Engineer: A tyrosine between two leucines marks the strand where this minibinder meets its target, a GIY-YIG nuclease family protein.

Target: MKGSYILVVFIQKNITVIIGALGTINFKKGLYFYIGSAMGNSGAATLINRVKRHTSPLENKKIHWHIDYLLNDKNSCICCLYLIPSLQNLECSVANELLNISDGYINKFGSSDCYCISHLLYFKDFKHLNKLFQ

Starting binder: MDYSDLYRKAVELLEDIGGRQLTLIVPSEDGGEPRKFDFFWKDGKPYVRSYPASDDPSEAEPVEVPFSEDFSFFRRLLRLDR

Computed backbone of the complex, before any changes:
Amino acid sequence: MKGSYILVVFIQKNITVIIGALGTINFKKGLYFYIGSAMGNSGAATLINRVKRHTSPLENKKIHWHIDYLLNDKNSCICCLYLIPSLQNLECSVANELLNISDGYINKFGSSDCYCISHLLYFKDFKHLNKLFQ
Amino acid sequence: MDYSDLYRKAVELLEDIGGRQLTLIVPSEDGGEPRKFDFFWKDGKPYVRSYPASDDPSEAEPVEVPFSEDFSFFRRLLRLDR
């Protein structure tokens, strides 16, 4: 099944992480929304299997995406998931919608393949997220 | 699109990650309002609530997910039998 997804990553304290070619990035304590897509019909590029890869223990996967570097840090965990089954890739539109209501973002994170400013958006709390996808 | 298997896989994924909540957002086929399905753990059991995307999720009563009745249960959540 094809679709787009959001990983809600909780960072339990201020940390500094090397994110591949983006270099050293400081992350404030809080919630970070990572937006991705899985547009395959079968195997690892399907919606469920892609999300299962992101949630898998570090020893079971090679670091490939920017998000992999962040999830490698012991102070980060995925606490919530949003799954959006769709034949359209909604990654960029979801990222832009979240950017408009976010408290911050990590520049160029996960967005090398599109014009979006970022696919990792910072939220101090959950106050405005229940209106997403209305 | 066949969402019945996706709902079972969503519950399995929630179990595998030990997460707080998984939300499935299902678009309307006719371009209307999407429907949300929140899966979460309560007292060691999986629950689901279903509501139109514009609704306040607190107004939707969660129900325990019955694994033995997955297909007819999910048909009722999609309102295919009502």

How do they fit together?

Analyst: Every structure and binding effect here is predicted by computation, not measured. The binder's first strand, Q21 to I25, pairs backbone to backbone with target L81 and L83. Its first helix rests against target I48, V51, K52 and T55.

Engineer: Taking the best binder so far as the baseline, does M1E/L13I/L22V hurt its binding?

Analyst: No, it is predicted to help, and this becomes the baseline. The binder's first residue lets go of target M1 and L87. Helix residue I13 keeps target V51 and K52 and adds L81, while the smaller V22 still covers L81 and L83. These branched side chains may fit more snugly, though no mutation is tested alone.

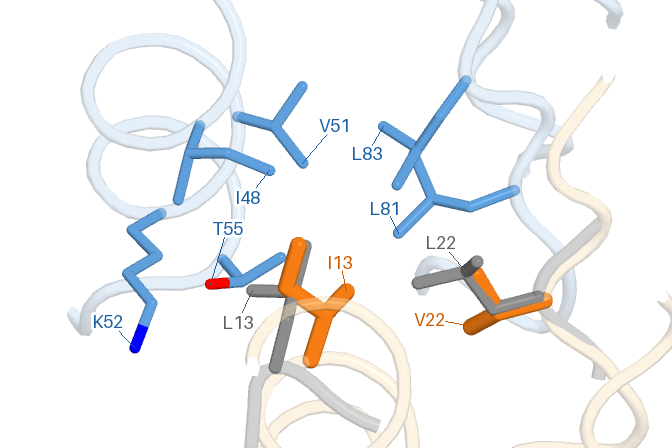
L13I and L22V near target V51, K52, L81 and L83, with old side chains gray, new ones orange and target residues blue. Dashes in these pictures mark polar contacts in a single prediction; the description keeps to bonds found in a majority of the models.

Engineer: Would L6F/D16M bind less well than the baseline?

Analyst: Yes, less well in the prediction. On the helix, F6 adds target L47 and P85, and M16 leans on target K52. But binder R20 loses target C80 and F126, so extra helix bulk may unsettle the following loop.

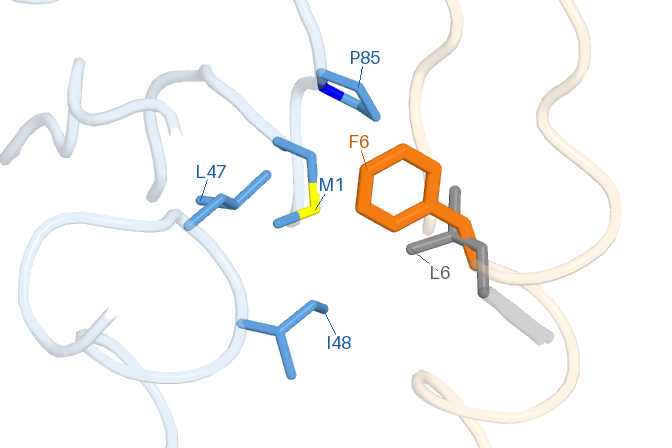
L6F beside target M1, L47, I48 and P85.

Engineer: Explain briefly how E12W/R20L changes binding.

Analyst: It sharply erodes predicted binding. Neutral W12 cannot keep the helix's salt bridge to target K52. In the loop, L20 touches target C79 but loses arginine's backbone hydrogen bond there and its packing on C80 and F126. Either mutation could be responsible.

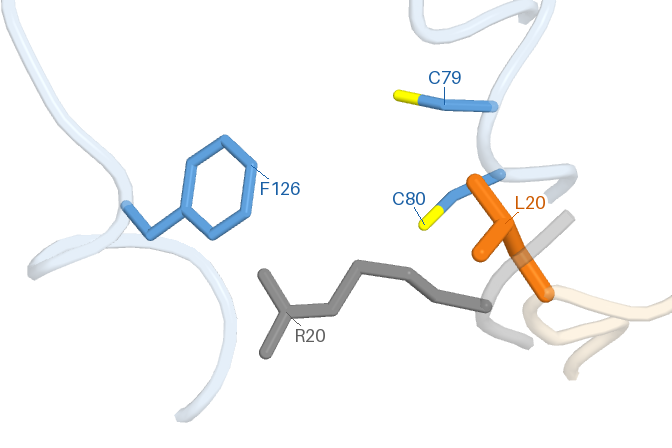
R20L beside target C79, C80 and F126.

Engineer: What does G19L/Q21R/R75D do to affinity?

Analyst: Nothing meaningful; computed affinity holds steady, and the baseline stays. L19 packs against target I78, C79 and L81, and R21 adds hydrogen bonds to target Y82, L129 and N130. Position 75 makes no lasting contact either way. Gains and costs may be cancelling.

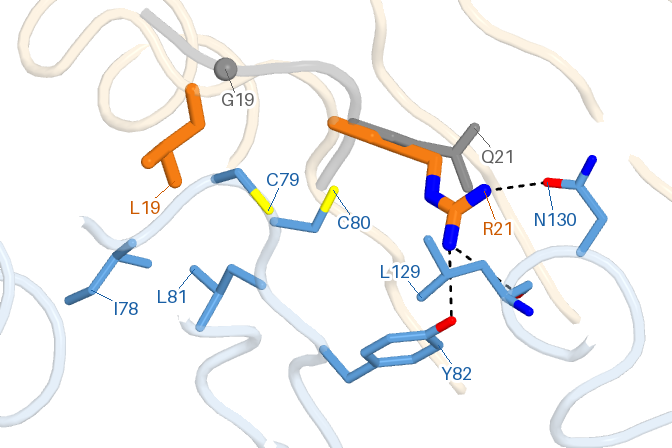
G19L and Q21R near target I78, C79, L81, Y82 and N130.

Engineer: Tell me whether V22F/K36R gains or loses affinity.

Analyst: It loses predicted affinity. F22 reaches only the target leucines that valine already covers, so its ring may crowd them. On the second strand, R36 loses lysine's hydrogen bond to the target L132 backbone.

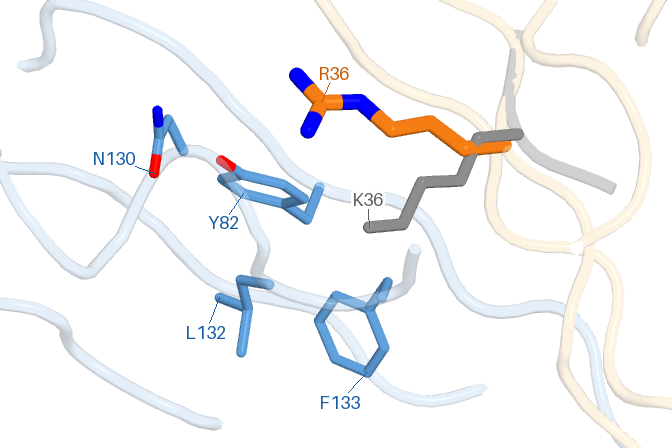
K36R near target Y82, N130, L132 and F133.

Engineer: Is the effect of L6F/L24E/D56E positive, negative or null?

Analyst: Strongly negative in the prediction, with no reliable bound arrangement to inspect. In the baseline, L6 touches target M1 and I48, L24 lies against target L83 and P85, and D56 only grazes the target. Putting a charge into the hydrophobic seat at 24 is the likeliest culprit, by inference.

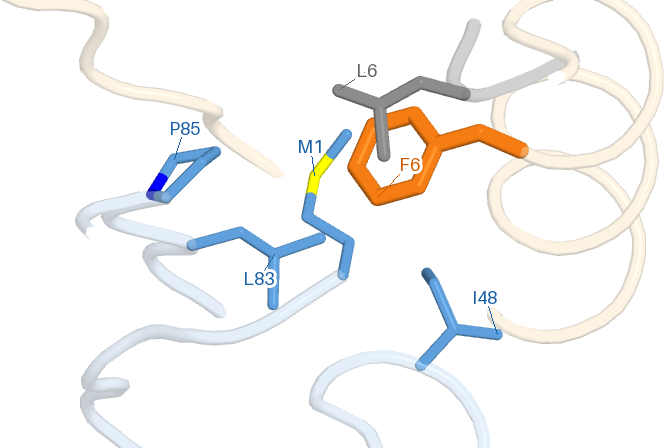
L6F with target M1, I48, L83 and P85.

Engineer: Does L6I/I25T hurt binding?

Analyst: Yes, predicted binding suffers badly. I6 keeps leucine's contacts. T25 still pairs with the target L83 backbone but loses target F133, and binder K36 releases target L132. Threonine is probably too small and polar for that aromatic neighbour.

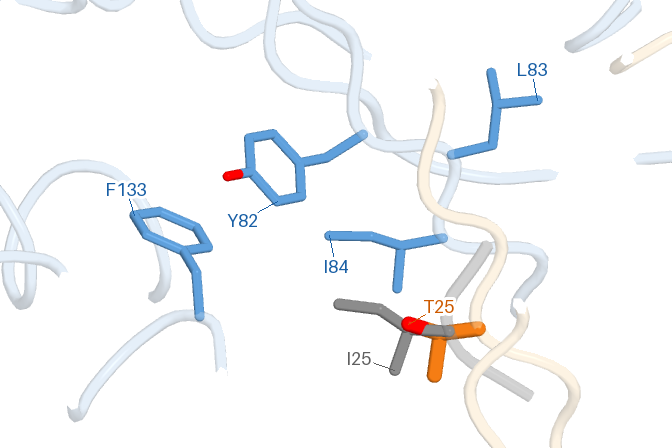
I25T beside target Y82, L83, I84 and F133.

Engineer: Would K9Q/R20P bind less well?

Analyst: Yes, it is expected to bind far less well. Helix residue Q9 keeps target I48 and gains a hydrogen bond to K52. P20 loses target F126 and the backbone bond to C79. Proline has no amide hydrogen and stiffens the loop, which plausibly disrupts the pairing.

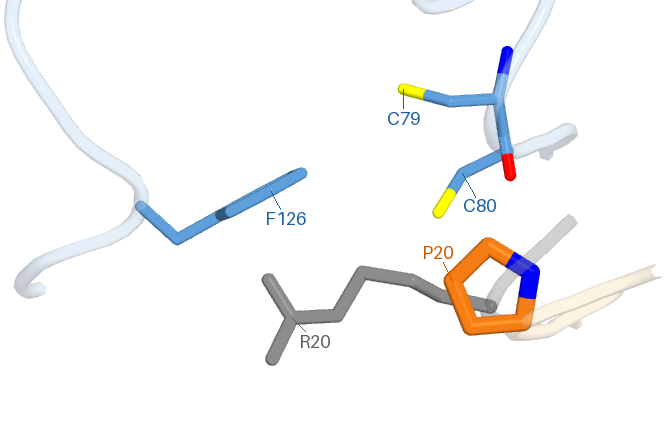
R20P beside target C79, C80 and F126.

Engineer: How does G19L/A53V change binding?

Analyst: It boosts modelled binding and becomes the baseline. Where glycine only brushes target C79, leucine offers a hydrophobic surface to I78, C79 and L81. Binder Q21 and K36 also gain hydrogen bonds to target N130. Loop residue V53 makes no lasting contact, so L19 is the likelier contributor.

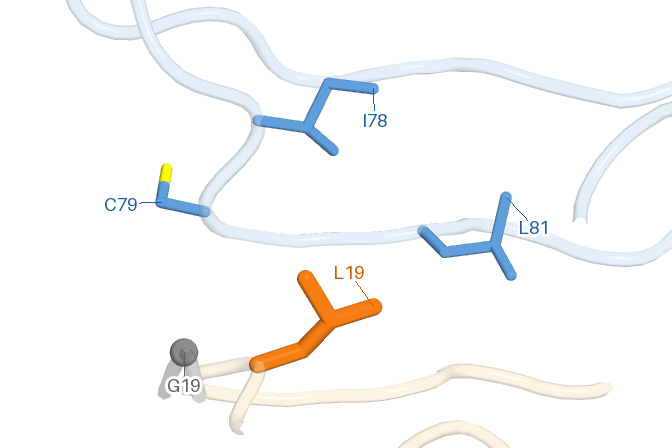
G19L beside target I78, C79 and L81.

Engineer: What does R20L/S50A do to affinity?

Analyst: It raises computed affinity, and both mutations carry forward. L20 gives up target C80 and F126 but packs on C79 and, this time, keeps the backbone bond. Binder P27 gains target I84, while A50, on the third strand, stays off the interface. The earlier setback with R20L may therefore reflect E12W or the absence of L19.

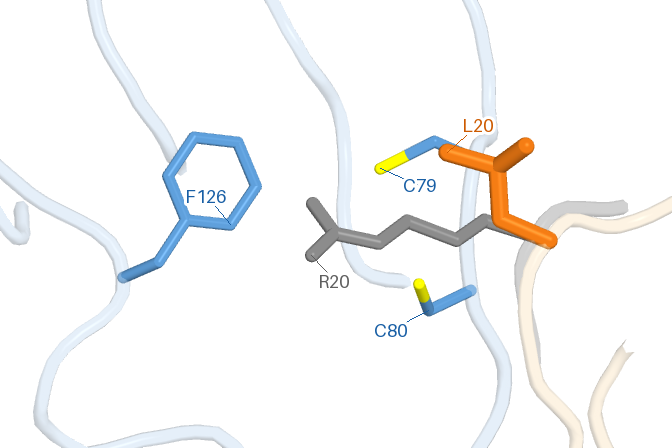
R20L with target C79, C80 and F126.

Engineer: Does K9Q/Q21R gain or lose affinity?

Analyst: It is predicted to lose affinity. Q9 picks up target I48, but R21 trades glutamine's hydrogen bond to target N130 for one to Y82. Binder K36 loses N130 too, suggesting that the shorter glutamine better suits this polar corner.

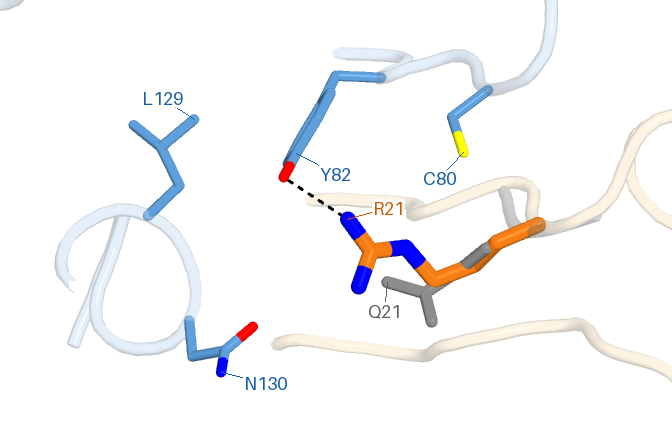
Q21R near target Y82, L129 and N130.

Engineer: Is the effect of I17M/R49Y/Y51R positive, negative or null?

Analyst: Negative, as modelled. At the helix end, M17 touches target T55 just as isoleucine does. On the third strand, Y49 makes no lasting contact and R51 loses tyrosine's hydrogen bond to the target N130 backbone. Binder Q21 also releases N130, which may add to the cost.

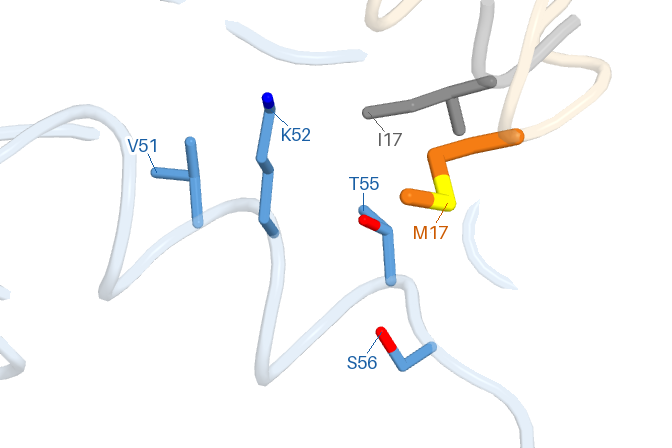
I17M near target V51, K52, T55 and S56.

Engineer: Does K9Q/Q21R/K36R hurt binding?

Analyst: Yes, it hurts predicted binding. Q9 again touches target I48, and R21 again swaps target N130 for Y82. R36 retains the bonds to the target N130 and L132 backbones, so arginine can fill that role, but the design still trails.

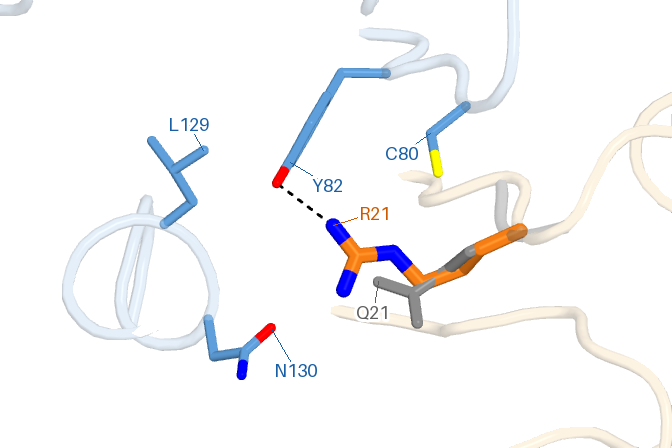
Q21R with target C80, Y82, L129 and N130.

Engineer: Would Q21R/R75D bind less well?

Analyst: Yes, less well by prediction. R21 keeps target N130 and adds Y82 and L129, while D75, on the second helix, stays clear of the target. The contacts don't explain this loss, and losing N130 cannot be the whole story for Q21R designs.

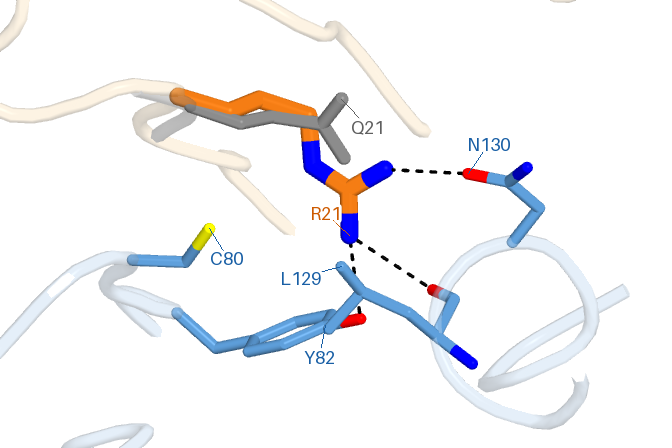
Q21R beside target Y82, L129 and N130.

Engineer: Explain how V22I/P34H/R49K changes binding.

Analyst: It severely erodes computed binding. I22 touches target L81 and L83 as valine does. H34 and K49 lose faint contacts with target F133 and N130, and binder Q21 loses its bond to N130. Crowding at 22 or a looser loop at 34 could contribute, but the contact changes look small for such a drop.

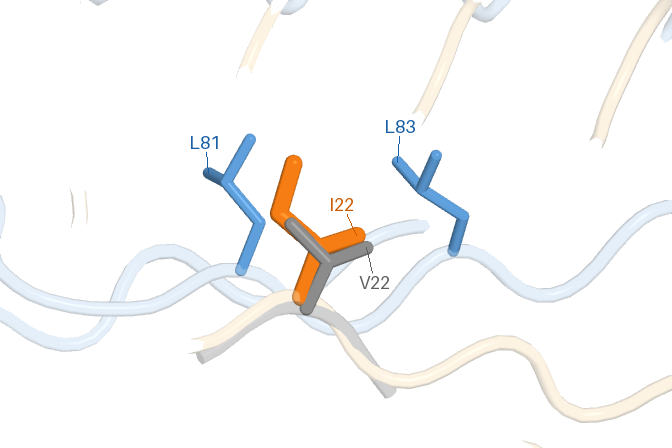
V22I beside target L81 and L83.

Engineer: What does K9F/V22I/R49Y do to affinity?

Analyst: It lowers predicted affinity greatly. F9 spreads across target I48, V51, K52 and L83, I22 keeps valine's partners, and Y49 stays out of contact. Meanwhile binder I13, Q21 and L24 lose target I48, N130 and P85 respectively. The added bulk may displace established contacts.

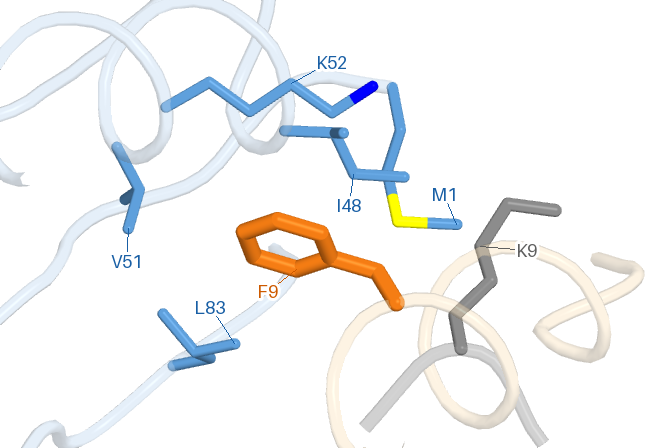
K9F near target I48, V51, K52 and L83.

Engineer: Tell me whether L19E/E33R/K36E gains or loses affinity.

Analyst: It loses modelled affinity. E19 abandons the hydrophobic patch at target I78, C79 and L81, and binder L20 loses its backbone bond. E36 cannot donate lysine's hydrogen bonds to the target N130 and L132 backbones. Loop residue R33 merely grazes target Q134.

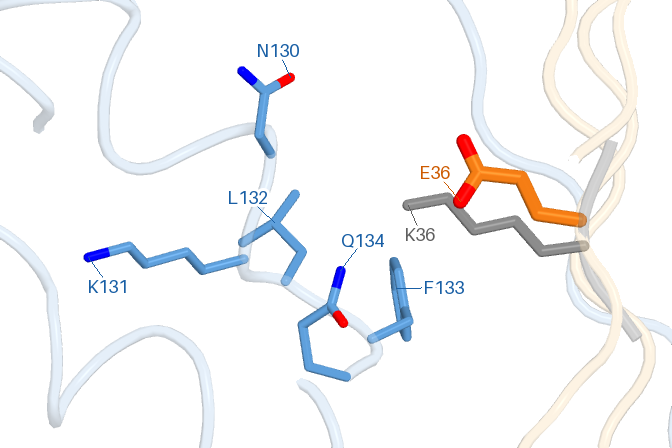
K36E near target N130, K131, L132 and F133.

Engineer: Is the effect of S28G/R75D positive, negative or null?

Analyst: Negative in the prediction. Neither position holds the target before or after. Binder P27 loses target I84, perhaps because the neighbouring glycine loosens its loop, but the contacts offer little explanation.

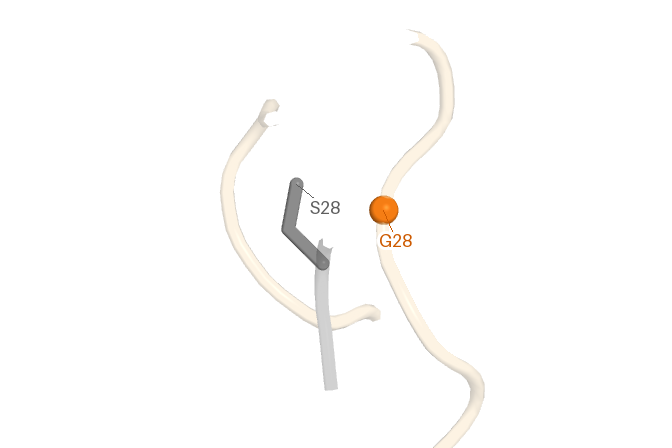
S28G, with no target residue close enough to show.

Engineer: Which design comes out best overall?

Analyst: The one carrying M1E/L13I/G19L/R20L/L22V/S50A/A53V. It is predicted to bind far better than the starting binder, with a confidently modelled interface.

Final binder: EDYSDLYRKAVEILEDIGLLQVTLIVPSEDGGEPRKFDFFWKDGKPYVRAYPVSDDPSEAEPVEVPFSEDFSFFRRLLRLDR

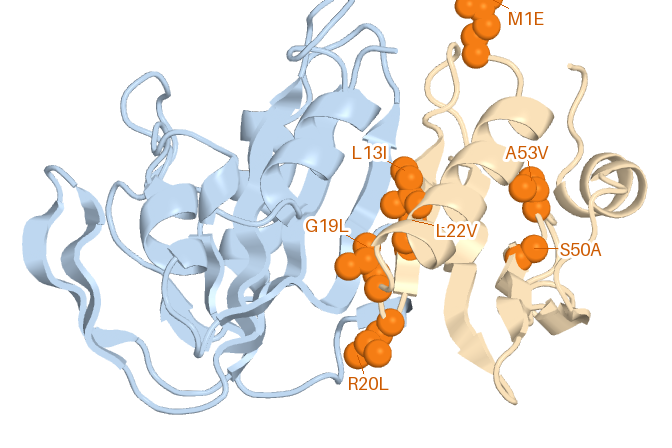
The final complex, with the target pale blue, the binder pale orange and side chains that differ from the start as orange spheres.

Engineer: So what does this target want from a binder?

Analyst: The predictions favor continuous backbone pairing from binder positions 20 to 25 along target C79, L81 and L83, flanked by hydrophobic side chains. That means leucine at 19 for target I78, C79 and L81, leucine at 20 alongside it, compact valine at 22, leucine at 24 against target P85, and isoleucine at 25 against I84 and F133. On the helix, they favor aliphatic L6, I13 and I17 facing target M1, I48 and T55. The polar corner at target N130 and L132 suits hydrogen-bond donors: binder Q21, K36 and Y51.

They disfavor designs with proline at 20, acidic residues at 19, 24 or 36, threonine at 25, larger side chains at 22, or aromatic rings at 6, 9 or 12, and arginine at 21 brings no predicted gain. Since mutations always come in groups, these preferences are inferences, and extra contacts alone do not ensure better predicted binding.